The binder covers a surface of a bacterial DUF721 domain-containing protein where a helical stretch, rich in leucine and basic residues, meets strands bearing hydrophobic side chains. The binder itself is a 90-residue minibinder with two helices.

Target sequence: MSNKARSGRFRTLGEAAKNLLDARLGSKLKDYEAVQAWPDAAGPKIASRCVALGIKSDILYVTVPTKVWFTELKALKKKLILNVNQRVGREVIKDIKFITGSSKRKQ

Starting binder sequence: SIKERILEAIFREEGRTMRQVLETIDEIEEVLARVRRRFERILRRGELPTEEELREYAEDLERVQRLLRRAERLIERLRELDRAGEAVLQ

Predicted complex (target, then binder):
């Protein structure tokens, strides 16, 4: 029995399930990866206070503790966008919106 | 704003649901790795599988089927949440 012809051409059921789920998830997986990249992209000082929530229409939504943060983070926005996209390896987001909200909560 | 609070809740639920999808995939991989190891032991032995080994195989396949159905439900939940988020933003 040729192991290469039989096993090498067929992916495992687990690998096949992953490939199907990737196809079904589309950009949502990359969106999730971009959200998870936020702490490293923003650095520890910002990430400890500002939480990436999710992406809609290529916009990353990030909470800030108070509106005082809007001005400072607005000045950094272009760099933050580049850092997030660079860590994911593609242009996932085109903009960041800062909203006031919980920086951390138990659900 | 109320709109922002609703959007935040949707995003947090999306994150939780995606983690559950990834955990479910990890469980599928674990079960299939166990099946592969058992099959390889049987082949090395050079004898037919026992009735107990066949039962264990059937149980593992049933578990994979349940996990796949769970993953499908979670992905559909993600789609519902995506639509809800779009509706909030119009």
């Amino acid at each position: 029995m040729s192991n290469k012809a039989r096993s090498g051409r067929f992916r495992t059921l687990g690998e096949a399930a992953k490939n199907l789920l990737d196809a079904r998830l589309g950009s949502k997986l990359k969106d999730y990866e971009a959200v998870q990249a936020w702490p490293d992209a923003a650095g520890p000082k910002i990430a400890s206070r500002c939480v990436a929530l999710g992406i809609k229409s290529d916009i990353l939504y990030v909470t800030v503790p108070t509106k005082v943060w809007f001005t400072e983070l607005k000045a950094l926005k272009k760099k933050l966008i580049l850092n997030v996209n660079q860590r994911v390896g593609r242009e996932v987001i085109k903009d960041i919106k800062f909203i006031t909200g919980s920086s951390k909560r138990k659900q | 704003s109320i709109k922002e609070r609703i959007l935040e809740a949707i995003f947090r639920e999306e994150g939780r649901t995606m983690r559950q999808v990834l955990e479910t995939i990890d469980e599928i991989e674990e079960v299939l790795a166990r099946v592969r190891r058992r099959f390889e032991r049987i082949l090395r032995r050079g004898e037919l599988p026992t009735e107990e080994e066949l039962r264990e195989y059937a149980e593992d396949l049933e578990r994979v089927q349940r996990l796949l159905r769970r993953a499908e439900r979670l992905i559909e939940r993600l789609r519902e949440l995506d639509r809800a988020g779009e509706a909030v933003l119009q």

Every structure and outcome here is a computational prediction, not a measurement. Each design is made from the best one so far, called the baseline, and compared with it.

## Design 1

Is changing Glu29 to Lys and Glu72 to Asp harmful or helpful to the complex?

Result: Helpful, by prediction, and both changes carry forward. On helix 1, position 29 gives up a salt bridge with target Lys18 but stays against it and reaches Gly14. On helix 2, Asp72 forms a salt bridge with target Arg24, where Glu72 had no steady partner. That pairing may explain the gain, but neither change is tested alone.

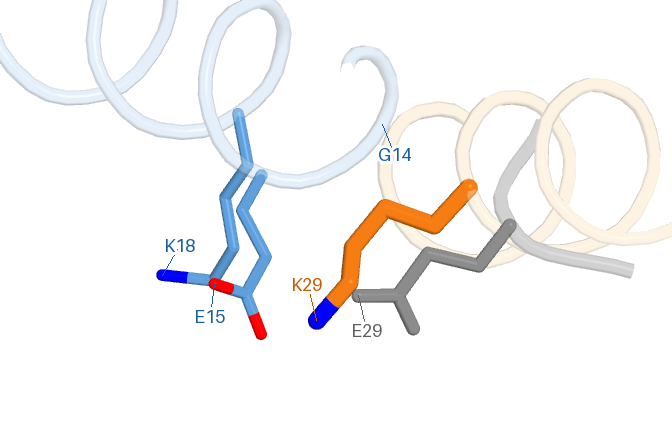
Glu29 to Lys near target Gly14, Glu15 and Lys18, with the old side chain gray, the new one orange and target residues blue. Here and below, any dashes link polar atoms that lie close in one sampled model; the text follows the consensus of the predictions, so the two can differ.

## Design 2

Where does a design with Glu4 to Leu, Phe11 to Leu and Arg12 to Met land relative to the baseline?

Result: It is predicted to land below, so the baseline stays. All three sit on helix 1. Leu4 still meets target Ile99, but Leu11 misses target Ile55, which the larger ring reached. Met12 only grazes target Leu53 and cannot make arginine's hydrogen bonds to the backbone of target Ser102 and Lys104. Either loss could be responsible.

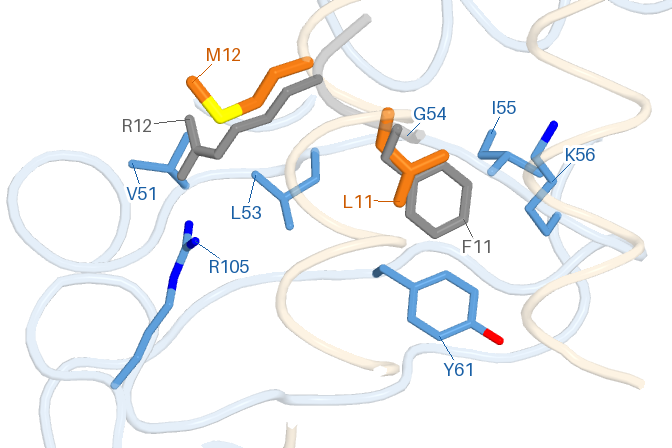
Phe11 to Leu and Arg12 to Met, with target Leu53, Ile55, Lys56 and Tyr61.

## Design 3

Does changing Glu4 to Asn and Glu86 to Thr weaken or strengthen association with the target?

Result: It is predicted to do neither, and the changes are dropped. Asn4 rests on target Ile99 as glutamate did, and position 86 on helix 2 still only skims target Lys56. Binder Glu14 loses its salt bridge with that lysine at no evident net cost.

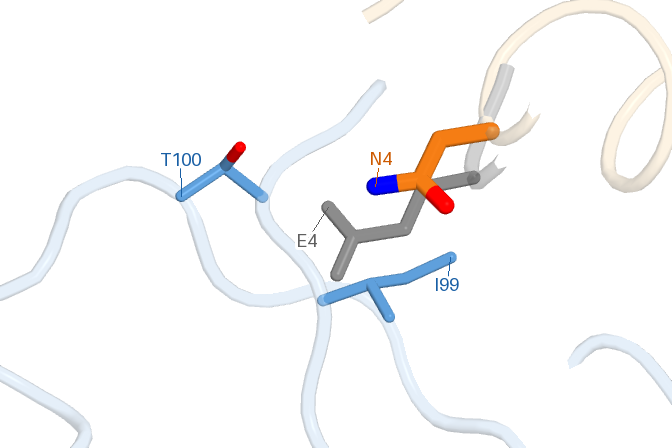
Glu4 to Asn beside target Ile99 and Thr100.

## Design 4

Can Lys29 to Gln, Arg36 to Gly and Gln65 to Pro be regarded as beneficial for engaging the target?

Result: Yes, the set is predicted to be beneficial and becomes the baseline. Gln29 keeps the contacts with target Gly14 and Lys18. Further along helix 1, Gly36 gives up arginine's contact with target Thr12 and just brushes Ser7 and Phe10. Position 65 on helix 2 has no steady target contact either way. The contacts do not explain the gain, though shedding positive charge near a basic surface may help.

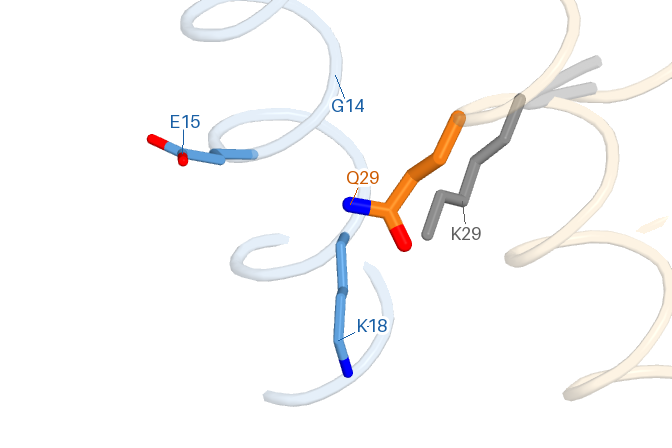
Lys29 to Gln beside target Gly14, Glu15 and Lys18.

## Design 5

How does the binder compare with the baseline after Leu32 to Glu and Val35 to Met?

Result: It probably underperforms by a wide margin and is set aside. Leu32 and Val35 on helix 1 lay against target Leu13 and Phe10. The binder now sits differently, with Glu32 on target Lys28 and Met35 on target Tyr32. The original hydrophobic patch plausibly accommodates a charge poorly.

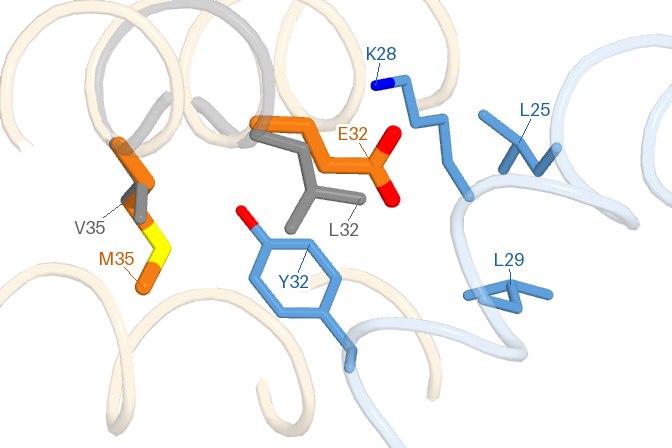
Leu32 to Glu and Val35 to Met near target Lys28 and Tyr32, with the old binder overlaid on the new pose.

## Design 6

Does binding rise after Leu43 to Asn and Arg79 to Gln?

Result: No, predicted binding stays flat, and the baseline holds. Asn43 on helix 1 keeps leucine's contact with target Asn3 and adds a hydrogen bond. Gln79 on helix 2 removes a positive charge near target Arg24. Both look favorable, so the contacts leave the tie unexplained.

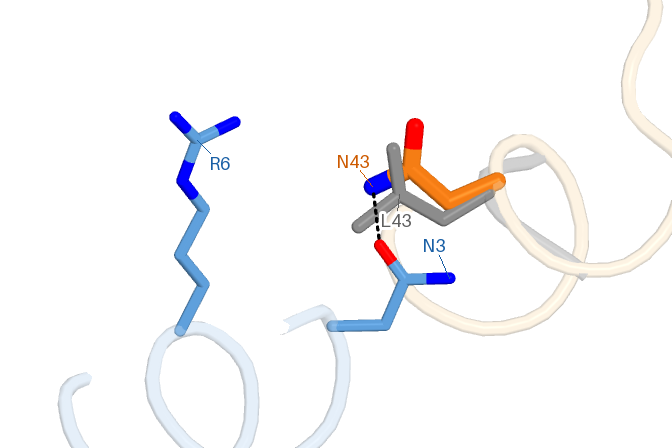
Leu43 to Asn beside target Asn3 and Arg6.

## Design 7

Do Arg12 to Gln, Ile28 to Tyr and Asp82 to Glu harm or help the complex?

Result: They are predicted to harm it greatly and are dropped. Gln12 loses arginine's hold on target Leu53, Gln107 and the backbone of Ser102 and Lys104. On helix 2, the longer Glu82 keeps the salt bridge to target Lys28 but not the one to Lys56. Tyr28 settles against target Gly14 and Ala17, improving on isoleucine's slight contact, but apparently cannot compensate.

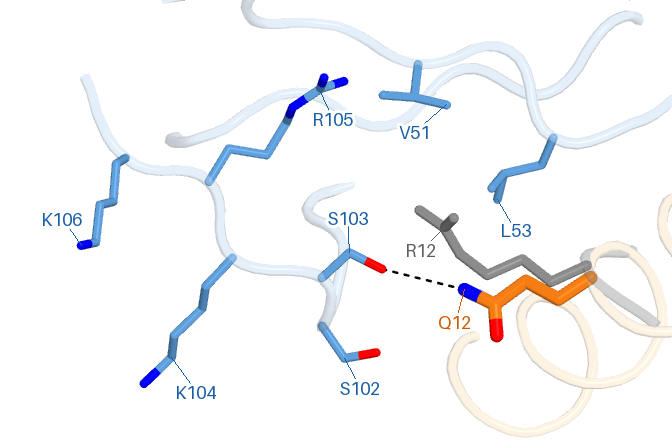
Arg12 to Gln, with target Leu53, Ser102 and Lys104.

## Design 8

Where do Arg16 to Gln and Gln29 to Leu place the binder relative to the baseline?

Result: Below it in the prediction, so neither is kept. On helix 1, position 16 loses a faint contact with target Gln107, and Leu29 trades target Gly14 and Lys18 for Leu13. The unchanged binder Arg12 also lets go of target Leu53, Ser102 and Lys104, so part of the cost may be indirect.

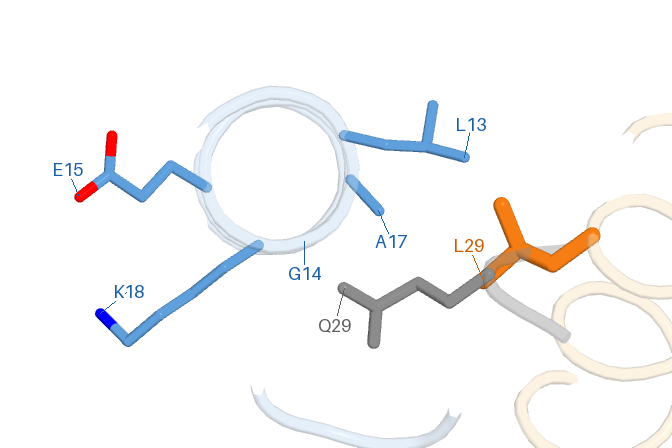
Gln29 to Leu, with target Leu13, Gly14 and Lys18.

## Design 9

Do Arg44 to Glu, Leu68 to Phe and Gly85 to Ile weaken or strengthen the association?

Result: They weaken the modelled association and are discarded. Glu44 loses a glancing contact with target Asn3. On helix 2, slight contacts become fuller ones, Phe68 with target Ala17 and Leu21, and Ile85 with target Lys56. However, the binder shifts, and that lysine loses its contact with binder Phe11 and a backbone hydrogen bond with binder Asp82. The added bulk may displace these interactions.

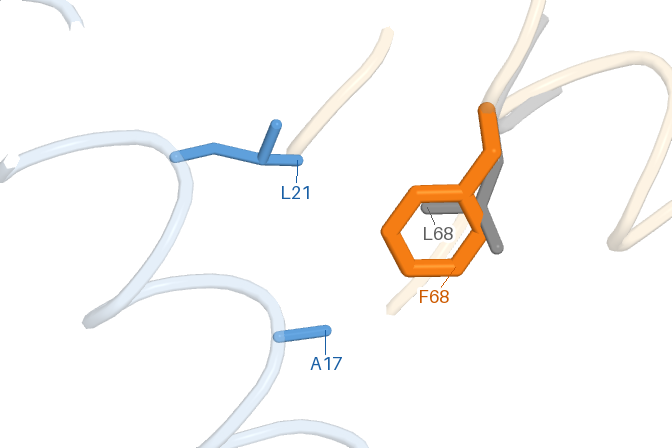
Leu68 to Phe beside target Ala17 and Leu21.

## Design 10

Are Glu4 to Met and Arg19 to His beneficial for engaging the target?

Result: No, the pair is predicted to be strongly detrimental and is not kept. These helix 1 positions lose their respective contacts with target Ile99 and Tyr32. The binder slips, and its Glu8 and Arg12 no longer hydrogen-bond to the backbone of target Ser102. Leucine and asparagine at position 4 both kept the Ile99 contact, which casts suspicion on His19 without isolating it.

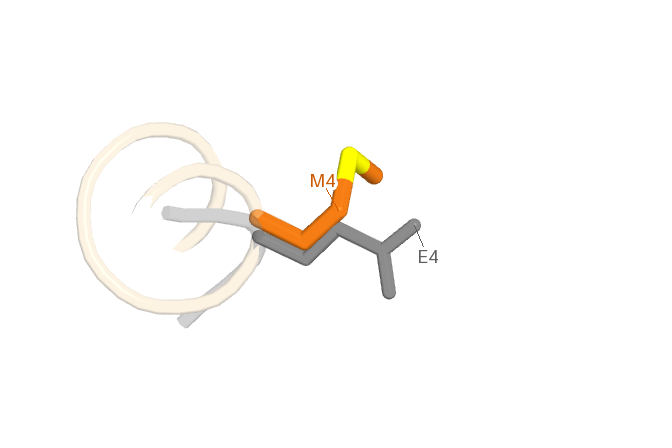
Glu4 to Met, with the old binder overlaid on the new pose and no target residue near enough to draw.

## Design 11

How do Glu8 to Ile, Val35 to Ala and Asp82 to Met affect the binder compared with the baseline?

Result: It probably falls far short, and the baseline stands. Position 8 loses target Leu53 and Ser102, the small Ala35 loses target Phe10, and neutral Met82 cannot form the salt bridges with target Lys28 and Lys56. The binder adopts another pose, perhaps because widely spaced supports disappear together.

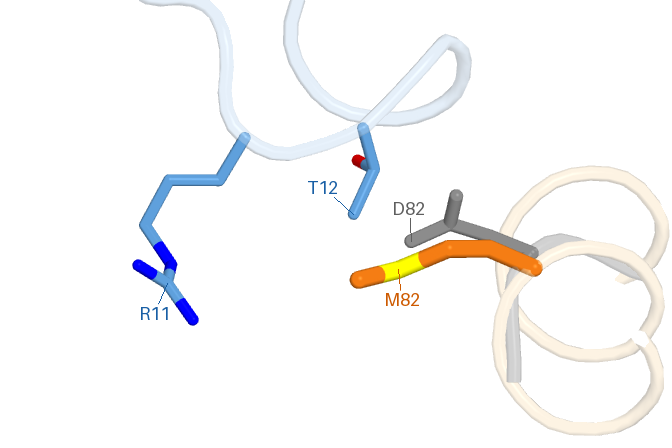
Asp82 to Met near target Arg11 and Thr12, with the old binder overlaid on the new pose.

## Design 12

Does binding rise with Asp82 to Gly, Glu86 to Gln and Leu89 to Ala?

Result: No, computed binding stays about level, and the changes are not adopted. At the end of helix 2, Gly82 loses the salt bridges to target Lys28 and Lys56, and Ala89 leaves target Lys56 and Tyr61. Position 86 now skims target Arg11 instead of Lys56 and Ser57. The binder docks differently, so the tie does not show that the old contacts are dispensable in the baseline pose.

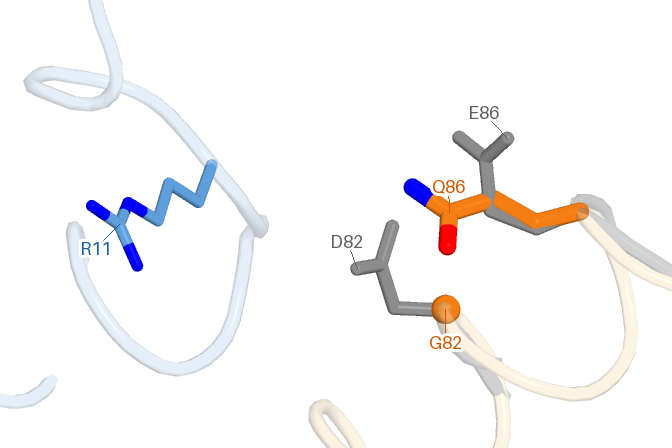
Asp82 to Gly and Glu86 to Gln near target Arg11, with the old binder overlaid on the new pose.

## Design 13

Is changing Phe39 to Val and Ala71 to Trp harmful or helpful to the complex?

Result: It is predicted to be harmful, and the baseline remains. Val39 on helix 1 no longer reaches target Arg6. On helix 2, Trp71 extends alanine's contact with target Leu21 to Leu20 and Arg24. Meanwhile binder Val21 and Ile25 lose target Leu25 and Lys18, respectively, suggesting that the large ring may disturb the neighboring fit.

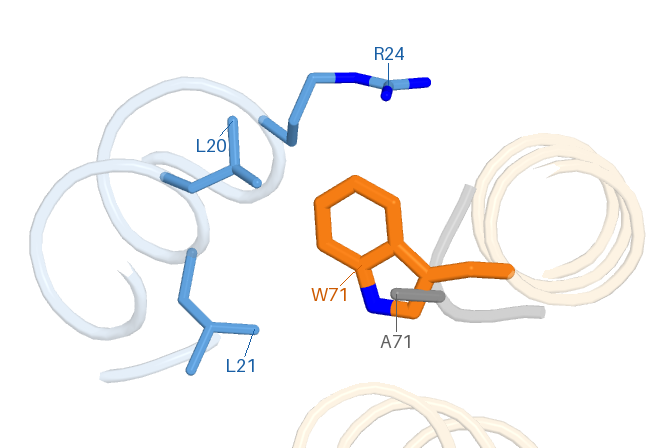
Ala71 to Trp beside target Leu20, Leu21 and Arg24.

## Design 14

Where does a design with Leu32 to His and Ile75 to Phe land against the baseline?

Result: Far below it, by prediction, so it is dropped. In a rearranged complex, His32 leaves target Leu13 for Lys28 and Tyr32, hydrogen-bonding to the latter. Phe75 on helix 2 moves from target Arg24 and Leu25 to Ala17, Lys18 and Leu21. As in Design 5, a more polar position 32 accompanies a new pose, hinting that leucine helps set the alignment.

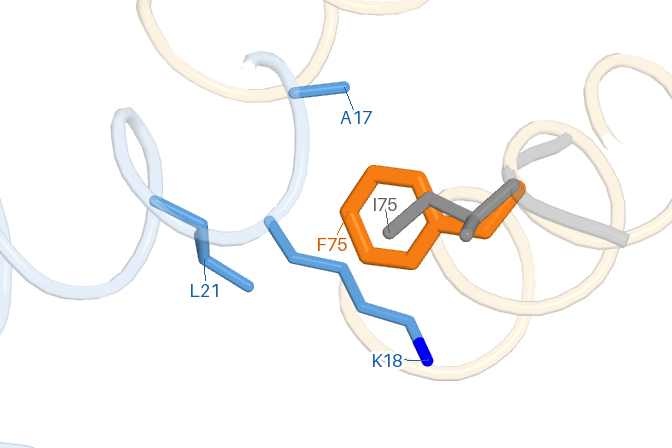
Ile75 to Phe near target Ala17, Lys18 and Leu21, with the old binder overlaid on the new pose.

## Design 15

Do Phe11 to Tyr and Leu22 to Met weaken or strengthen association with the target?

Result: They are predicted to do neither and are not carried forward. Tyr11 loses all of phenylalanine's contacts with the target strands, and Met22, also on helix 1, leaves target Tyr32 and only grazes Leu20. Because the binder sits in a different pose, the tie is no evidence that tyrosine fits the phenylalanine site.

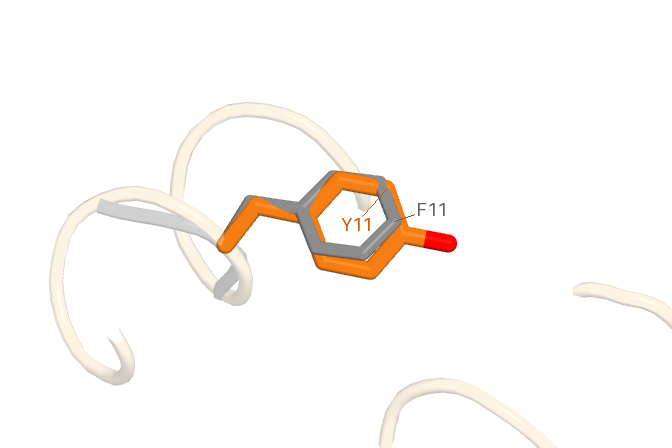
Phe11 to Tyr, with the old binder overlaid on the new pose and no target residue near enough to draw.

## Design 16

Can Phe11 to Asn, Tyr57 to Thr and Gly85 to Gln be considered beneficial for engagement?

Result: No, they are predicted to be highly detrimental and are discarded. Asn11 hydrogen-bonds to the backbone of target Ala52 but retains only Leu53 from the ring's broad footprint. On helix 2, Thr57 loses target Phe10, while Gln85 merely skims the target from Leu53 to Lys56. Losing aromatic contacts at both sites is a plausible cause.

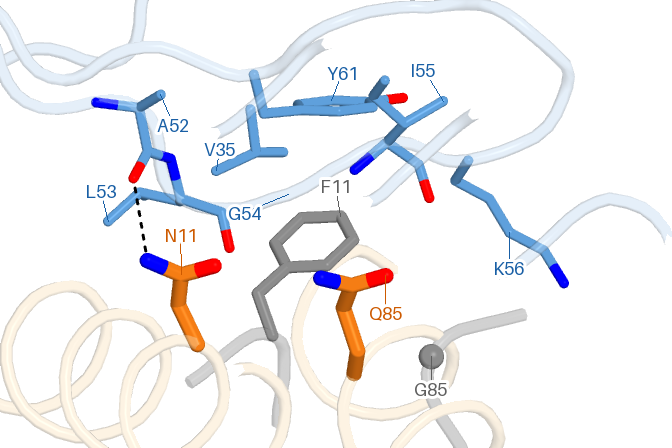
Phe11 to Asn and Gly85 to Gln, with target Ala52, Leu53, Lys56 and Tyr61.

## What the target wants

The best overall is Design 4, predicted to be far better than the start. It carries Glu29 to Gln, Arg36 to Gly, Gln65 to Pro and Glu72 to Asp.

Final binder sequence: SIKERILEAIFREEGRTMRQVLETIDEIQEVLARVGRRFERILRRGELPTEEELREYAEDLERVPRLLRRADRLIERLRELDRAGEAVLQ

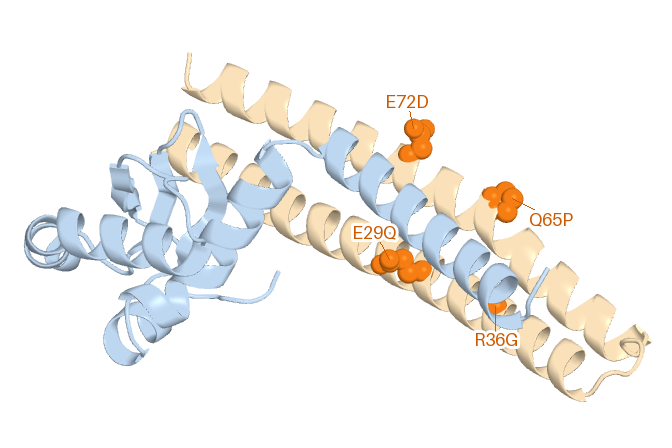
The whole final complex, with the target pale blue, the binder pale orange and side chains that differ from the start as orange spheres.

Because changes come in groups, preferences at single positions are inferences. At the target's strands and nearby loop, the predictions favor binder Phe11 spread across target Leu53 to Lys56 and Tyr61, with binder Glu8 and Arg12 hydrogen-bonding to the loop backbone. Along the target's helical stretch, they favor hydrophobic binder residues: Leu32 against target Leu13, Val35 and Tyr57 against target Phe10, and Met18, Val21, Leu22, Ile25 and Ile75 around target Leu21, Leu25 and Tyr32.

For the target's basic residues, they favor acidic partners, with binder Asp72 facing target Arg24 and binder Glu14 and Asp82 facing target Lys28 and Lys56. Beside target Lys18, however, the best design has the neutral, polar Gln29.

The predictions argue against replacing binder Arg12, shrinking Phe11, making position 32 polar, or adding bulk at positions 68, 71, 75 and 85. Here a larger side chain often gains local contacts while the binder loses established ones elsewhere.